The binder covers a patch of nucleoid-associated protein A2290_00525, from Saganbacteria, where β-strands lie beside helices. The surface is rich in aspartate, glutamate and lysine, with a tyrosine and an alanine offering less polar footing among the charges. The binder is a 125-residue nanobody (VHH), and residues are numbered sequentially along each chain, not by an antibody scheme. Every complex described here is a model, and every outcome is predicted from it rather than measured.

Target sequence: MVFGNLGNMGNMMKQAMEMQKNLKRIKDELKHARYDSEEGGVSVVVNGDMEIQEIKIPTGIDERRLEDTVKKAVNKALKKAKDDAAGKLKNITGGMSIPGLT

Starting nanobody: QVQLVETGGGLVQTGGSLRLSCKASGRTDYINNYGWFRQAPGKERDFVAKIRQVRGITTYADSVKGRFTISRDNASNMVYLLMNNLKPEDTAVYYCAAAIGYYDDDPAADNYGYWGQGTQVTVSS

Modelled complex:
């Protein structure tokens, strides 16, 4: 600790503790969050940890386009999850981006 | 970003029926979850019903199960709440809500980031 700014260091420490608490809370929320997508009849559910929870493919779907349709549905669900997580993290970091999360 | 406008509230007799409507506009392509909540005077906002954007899976509060039906029209971006067999205890301001994500087992109001202005439903005895 250096002379002159002890009150500012105390406030910075309180802000850091509050941010750590909020980051832990957001991480726990994201694990339980769910994001849906639908593409060409295929539906996908992912969570906020970017893990696929569910894929449903209807009977009678065009098999020639099935792989592309599944890929599009998965990527669409993951994009929703990524965007929602980024927004939540920006709110607690005051707009600062966290590498690997944004 | 997303705007929600409720209509269809009003005064109705006990045992009557009413249908609430919610028009969603803006960036609705990202919404996975719509809900209805209600708030009686002096009480906290209570969950009523929710519907997932994909596959239309619905969940109801126990107090309204079997009497209320939530539905969605994807083409018009409308969410509906059909309320049958209304009781004086159903008197409240009803709010439409929307969220990008959803949680299967916890329909808490804090999970919803977008809200309408509310519509009054009054059930007379």
């Amino acid at each position: 600790m250096v002379f002159g700014n002890l009150g500012n260091m105390g406030n910075m420490m309180k802000q850091a503790m509050e941010m750590q608490k909020n980051l832990k809370r957001i991480k726990d929320e994201l694990k339980h969050a769910r994001y849906d997508s639908e593409e060409g009849g295929v539906s996908v559910v992912v969570n906020g940890d970017m893990e696929i929870q569910e894929i449903k493919i209807p009977t009678g779907i065009d098999e020639r386009r099935l792989e592309d349709t599944v890929k599009k549905a998965v990527n669409k669900a993951l994009k929703k999850a990524k965007d929602d997580a980024a927004g939540k993290l920006k709110n607690i970091t005051g707009g600062m981006s966290i590498p690997g999360l944004t | 970003q997303v705007q929600l406008v409720e209509t269809g509230g009003g005064l109705v007799q006990t045992g009557g029926s009413l249908r609430l409507s919610c028009k969603a506009s803006g960036r609705t392509d990202y919404i996975n979850n719509y809900g209805w909540f209600r708030q009686a005077p002096g009480k906290e906002r209570d969950f009523v019903a929710k519907i997932r954007q994909v596959r239309g899976i619905t969940t109801y509060a126990d107090s309204v199960k079997g009497r209320f039906t939530i539905s969605r029209d994807n083409a018009s971006n409308m969410v509906y709440l059909l309320m049958n067999n209304l009781k004086p205890e159903d008197t409240a301001v009803y709010y439409c809500a929307a969220a990008i994500g959803y949680y299967d087992d916890d329909p808490a109001a804090d999970n919803y980031g977008y809200w309408g202005q509310g519509t009054q439903v009054t059930v007379s005895s």

All three binding loops touch the target at the start. In CDR1, Y30 hydrogen-bonds to target K79 and D83, and N32 rests on target Y35 and D36. In CDR2, R52 and R55 form salt bridges with target D36 and E54, respectively. In CDR3, I100, Y102 and Y103 line the target stretch from H32 to D36. This design is the current lead until a trial surpasses it.

## Trial 1: Y102A

Y102A in CDR3 makes predicted binding weaker and is not kept. The tyrosine lies against target R34 and D36, hydrogen-bonds to D36, and pairs its backbone with that of R34. With alanine, the nanobody cannot be placed reliably on the target. Alanine could still make the backbone bond, so the missing side chain is the likely cause.

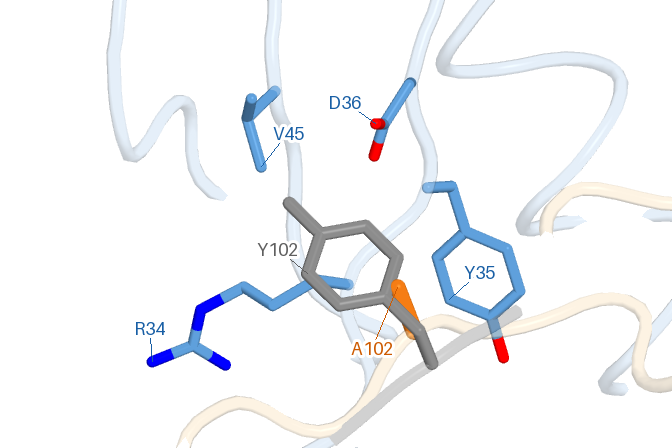
Binder Y102A beside target R34, Y35, D36 and V45, with the old side chain in gray, the new one in orange and target residues in blue. These views use one predicted model apiece and draw its polar contacts as dashes; some don't hold up in repeat predictions, and the text doesn't count them.

## Trial 2: Q53R

With Q53R in CDR2, computed binding stays about level, and the starting design remains the current lead. Neither glutamine nor arginine holds a steady contact with the target. Binder N32 gains a hydrogen bond to target K80, with no evident benefit.

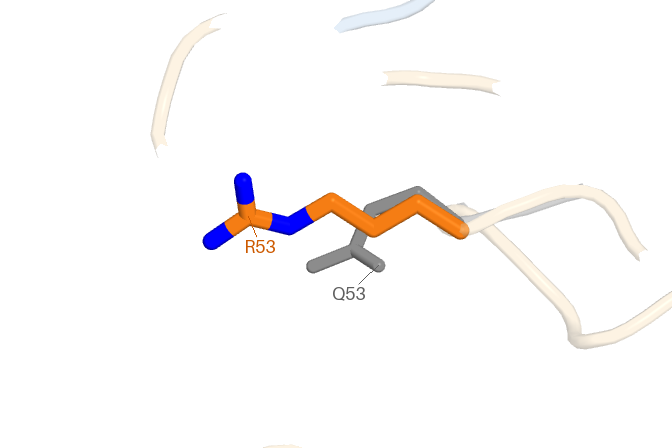
Binder Q53R, with no target residue near enough to draw.

## Trial 3: N32G

The modelled interface improves with N32G in CDR1, which becomes part of the current lead. Asparagine sits against target Y35 and D36 and hydrogen-bonds to the D36 backbone, whereas glycine only grazes D36. Binder Y102 also loses its hydrogen bond to that aspartate. These losses do not explain the gain, though glycine may relieve crowding or allow an easier loop conformation.

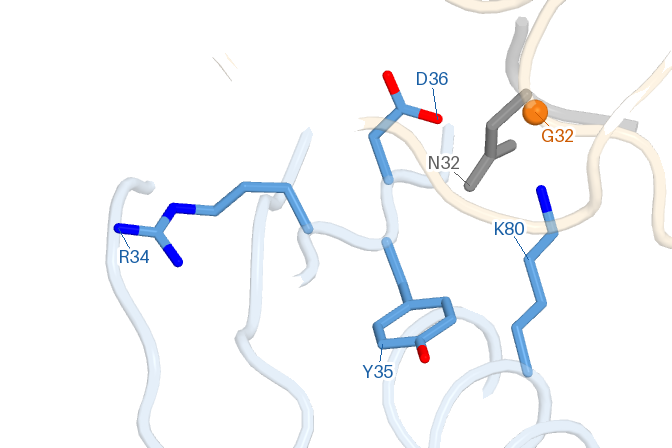
Binder N32G with target R34, Y35, D36 and K80.

## Trial 4: G101P

G101P in CDR3 is superior by the score and is carried forward. Glycine only brushes target R34 and Y35, while the proline ring settles against A33 and Y35. Proline's nonpolar ring is a good partner for a methyl group and an aromatic side chain. It also restricts the backbone, which may hold CDR3 in a shape that fits the target.

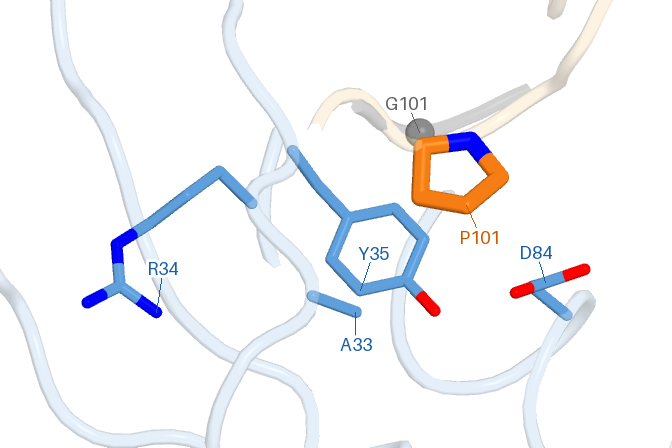
Binder G101P with target A33, R34, Y35 and D84.

## Trial 5: D29F/R55F

Under D29F/R55F, computed binding goes down sharply, and neither substitution is kept. In the current lead, D29 of CDR1 makes slight contact with target K80, and R55 of CDR2 lies along target K56 despite their like charges. The variant has no dependable docked position, so its contacts cannot be read. Phenylalanine may be a poor match for these charged surroundings, but the loss cannot be assigned to either substitution alone.

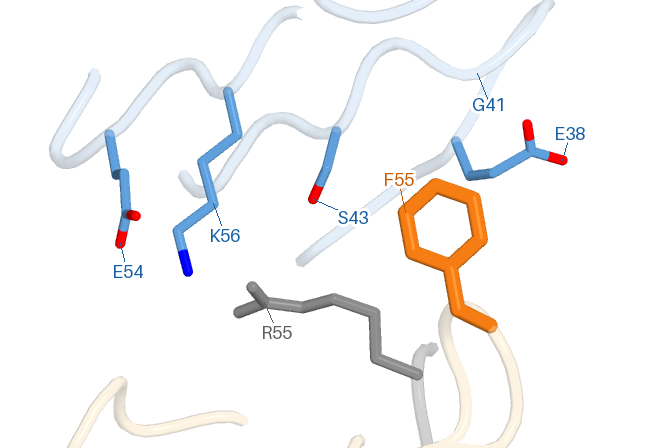
Binder R55F with target E38, G41, S43, E54 and K56.

## Trial 6: P101L

P101L is inferior by the score, so proline stays. Leucine keeps the contact with target Y35 but gives up A33. Hydrophobic character alone seems insufficient here, and the loss may reflect both the missing contact and a less constrained backbone.

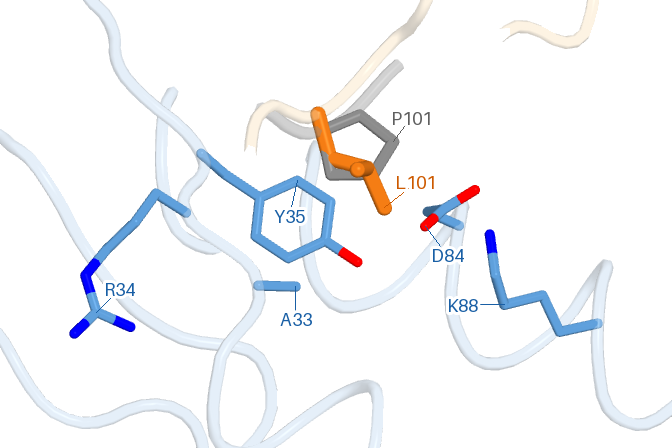
Binder P101L with target A33, R34, Y35, D84 and K88.

## Trial 7: D104P

D104P in CDR3 leaves predicted binding essentially unchanged and is not adopted. Aspartate forms a salt bridge with target R34, and proline instead rests against the same arginine. The charge pair appears replaceable, perhaps because the new packing makes up for it.

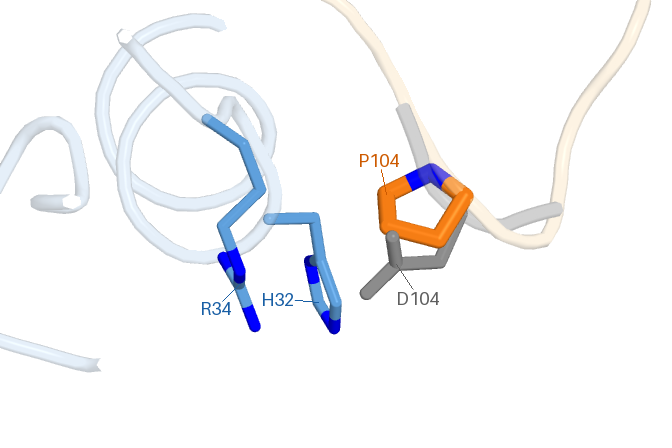
Binder D104P with target H32 and R34.

## Trial 8: N33I/V54I

With N33I/V54I, computed binding goes up, and both substitutions enter the current lead. In CDR2, valine touches target D36 and S37, and the longer isoleucine also reaches E38. Binder position 33, in CDR1, has no lasting target contact as either asparagine or isoleucine. The added contact is a tempting explanation, but this trial alone cannot separate the two substitutions.

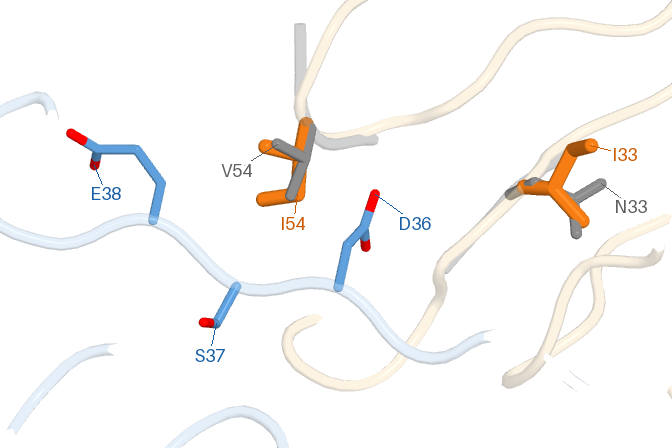
Binder V54I and N33I with target D36, S37 and E38.

## Trial 9: P101Y

P101Y makes predicted binding much weaker, and the current lead stands. Tyrosine keeps proline's contacts with target A33 and Y35 and extends to D84 and K88. Nearby, binder Y102 regains its hydrogen bond to target D36 and binder D104 packs against target R34, while binder Y103 loses a hydrogen bond to target E29. Touching more of the target does not help here. A plausible reading is that replacing the rigid proline with a bulky side chain disturbs how CDR3 sits.

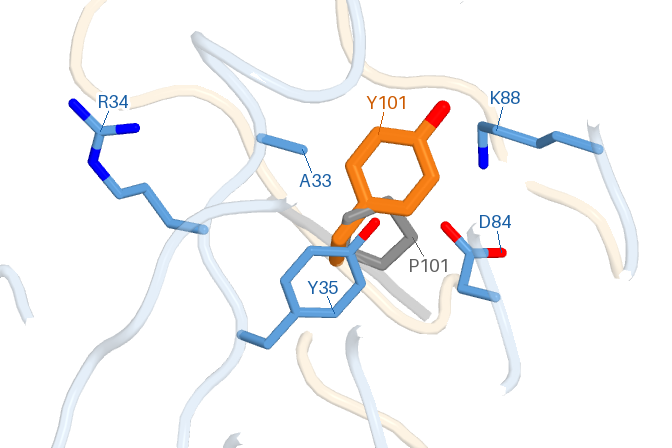
Binder P101Y with target A33, R34, Y35, D84 and K88.

## Trial 10: I54V

The reversion I54V is about equal by the score, and the current lead keeps isoleucine. Valine holds on to target D36 and S37 but no longer reaches E38. Because binder I33 is still present, this separates the pair from trial 8: the extra reach matters little, and N33I probably supplies most of that gain. It may act by shaping or supporting the nanobody's own loops.

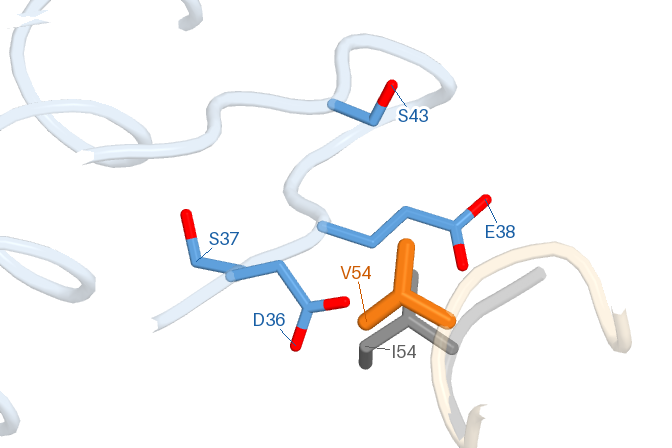
Binder I54V with target D36, S37, E38 and S43.

## Trial 11: P101W/Y103N

After P101W/Y103N, the modelled interface deteriorates, and both substitutions are dropped. Tryptophan adds target E29 and K88 to the A33 and Y35 contacts of proline. Binder Y103 hydrogen-bonds to target E29 and lies across E29, H32 and A33, whereas asparagine scarcely reaches H32. Binder D104 loses its salt bridge to target R34, although binder Y102 gains a hydrogen bond to target D36. Either substitution, or both, could account for the decline.

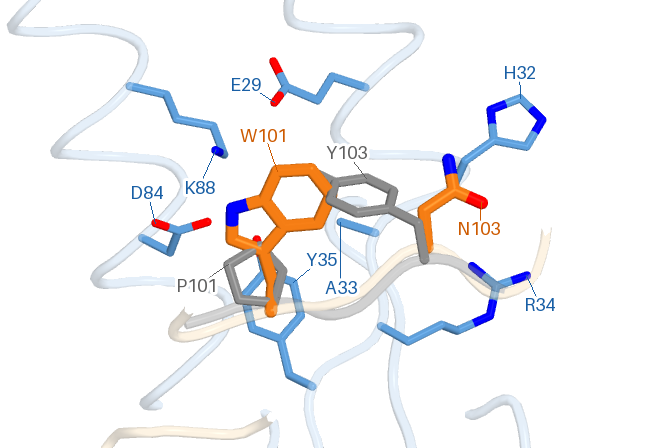
Binder P101W/Y103N with target E29, H32, A33, R34, Y35, D84 and K88.

## Trial 12: Y103E

Y103E is far inferior by the score and is set aside. Glutamate makes only glancing contact with target H32, giving up tyrosine's packing along the helix and its hydrogen bond to target E29. Binder I100 also leaves target D84, and binder D104 loses its salt bridge to target R34. A new backbone hydrogen bond between binder D29 and target K80 does not compensate. The aromatic ring probably anchors this part of CDR3, and a negative charge may be unwelcome near target E29.

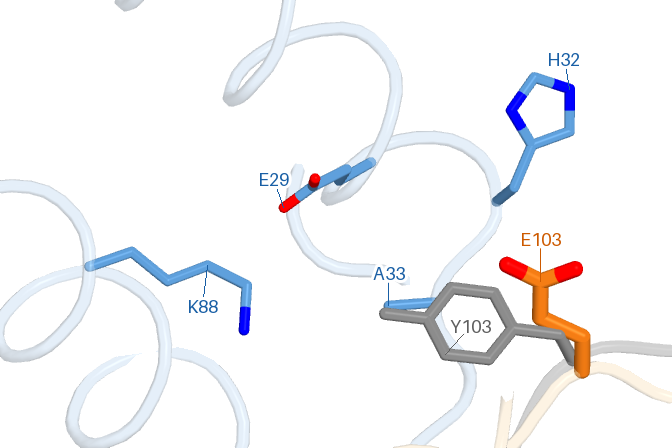
Binder Y103E with target E29, H32, A33 and K88.

## Trial 13: R52Y/P101E

With R52Y/P101E, the modelled interface deteriorates greatly, so the current lead is unchanged. Binder R52 forms a salt bridge with target D36, while tyrosine there finds no steady partner. Glutamate at binder position 101 still touches target A33 and Y35 and pairs with K88, but it also sits near the like-charged target D84. Binder Y103 loses its hold on target E29, and binder D104 its salt bridge to target R34. Both substitutions have plausible costs, which this trial cannot apportion.

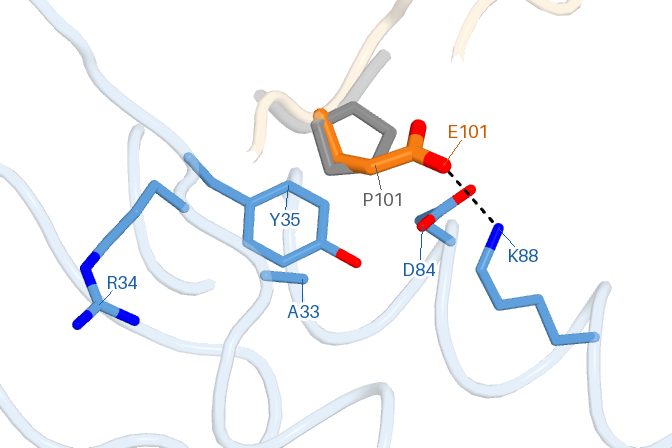
Binder P101E with target A33, R34, Y35, D84 and K88.

## Trial 14: R52Y

R52Y on its own gives weaker predicted binding and is not kept. The salt bridge to target D36 again disappears, with no tyrosine contact in its place. Binder R55 parts from target K56 and binder D104 loses its pairing with target R34, while binder D29 gains a backbone hydrogen bond to target K80. The arginine's charge pair thus appears to help seat the nanobody. The decline is smaller than in trial 13, suggesting that P101E adds a cost of its own there.

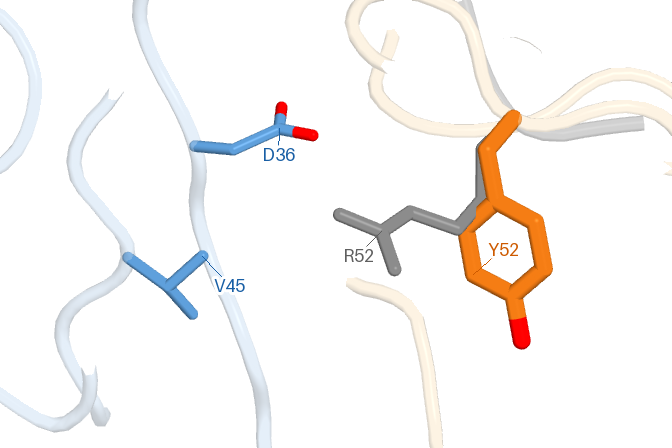
Binder R52Y with target D36 and V45.

## Trial 15: Y102E

With Y102E, computed binding goes down steeply, and tyrosine is retained. Glutamate preserves the backbone hydrogen bond with target R34 but loses the packing against R34 and D36, although binder D104 now leans on target R34. Together with Y102A, this suggests that the aromatic side chain matters beyond the backbone pairing. Repulsion from target D36 may add to the penalty.

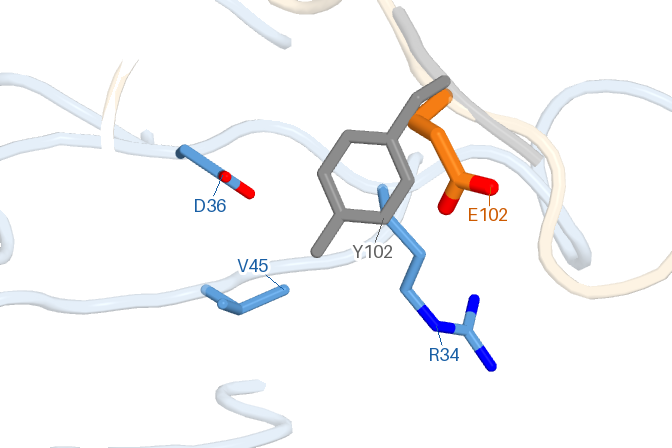
Binder Y102E with target R34, D36 and V45.

## Trial 16: D29N

D29N in CDR1 leaves the modelled interface about as good as before and is not carried forward. Aspartate and asparagine both just skim target K80, so the negative charge seems to contribute little at this edge of the site.

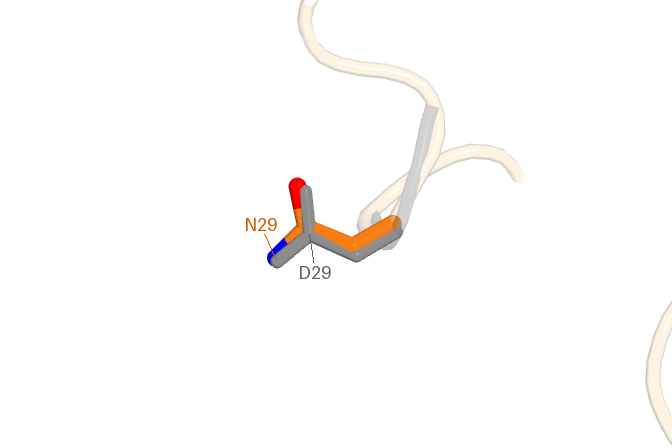
Binder D29N, with no target residue close enough to be shown.

## The resulting design

The best design overall is the one from trial 8, carrying N32G/N33I/V54I/G101P. Its predicted binding is much stronger than that of the starting nanobody, though confidence in the modelled interface is only moderate.

Final nanobody: QVQLVETGGGLVQTGGSLRLSCKASGRTDYIGIYGWFRQAPGKERDFVAKIRQIRGITTYADSVKGRFTISRDNASNMVYLLMNNLKPEDTAVYYCAAAIPYYDDDPAADNYGYWGQGTQVTVSS

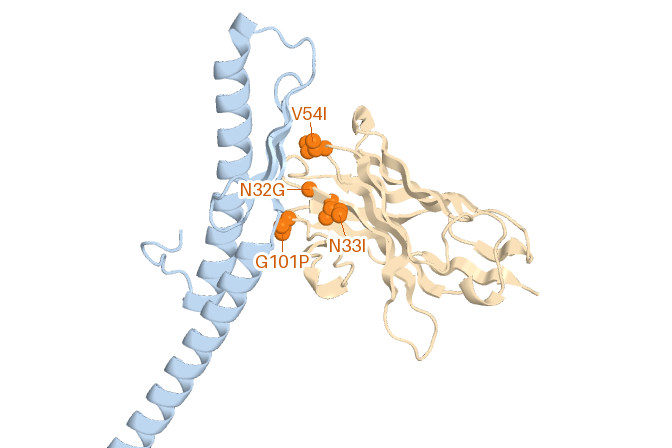
The whole final complex, with the target in pale blue, the binder in pale orange and the side chains that differ from the start as orange spheres.

## What this target wants from a binder

The predictions favor a CDR3 with proline at 101 followed by two tyrosines. Binder P101 fits against target A33 and Y35, and does better than glycine, leucine or tyrosine in direct comparisons. Binder Y102 covers target R34 and D36 while pairing with the R34 backbone, and binder Y103 lies on the target helix at E29, H32 and A33. In CDR2, the models favor arginine at 52, whose positive charge meets target D36.

Further contacts come from binder Y30 on target K80 and D83, binder I100 on target Y35 and D84, and binder R55 on target E54 and K56, though none is tested alone. In CDR1, glycine at 32 and probably isoleucine at 33 are favored despite little or no target contact. There is some freedom elsewhere in the binder: valine or isoleucine at 54, aspartate or proline at 104, glutamine or arginine at 53, and aspartate or asparagine at 29 all fare about equally.

The predictions argue against glutamate at binder positions 102 and 103, alanine at 102, tyrosine at 52, and phenylalanines at 29 and 55 together. They also disfavor a larger side chain in place of binder P101, even one that touches more of the target.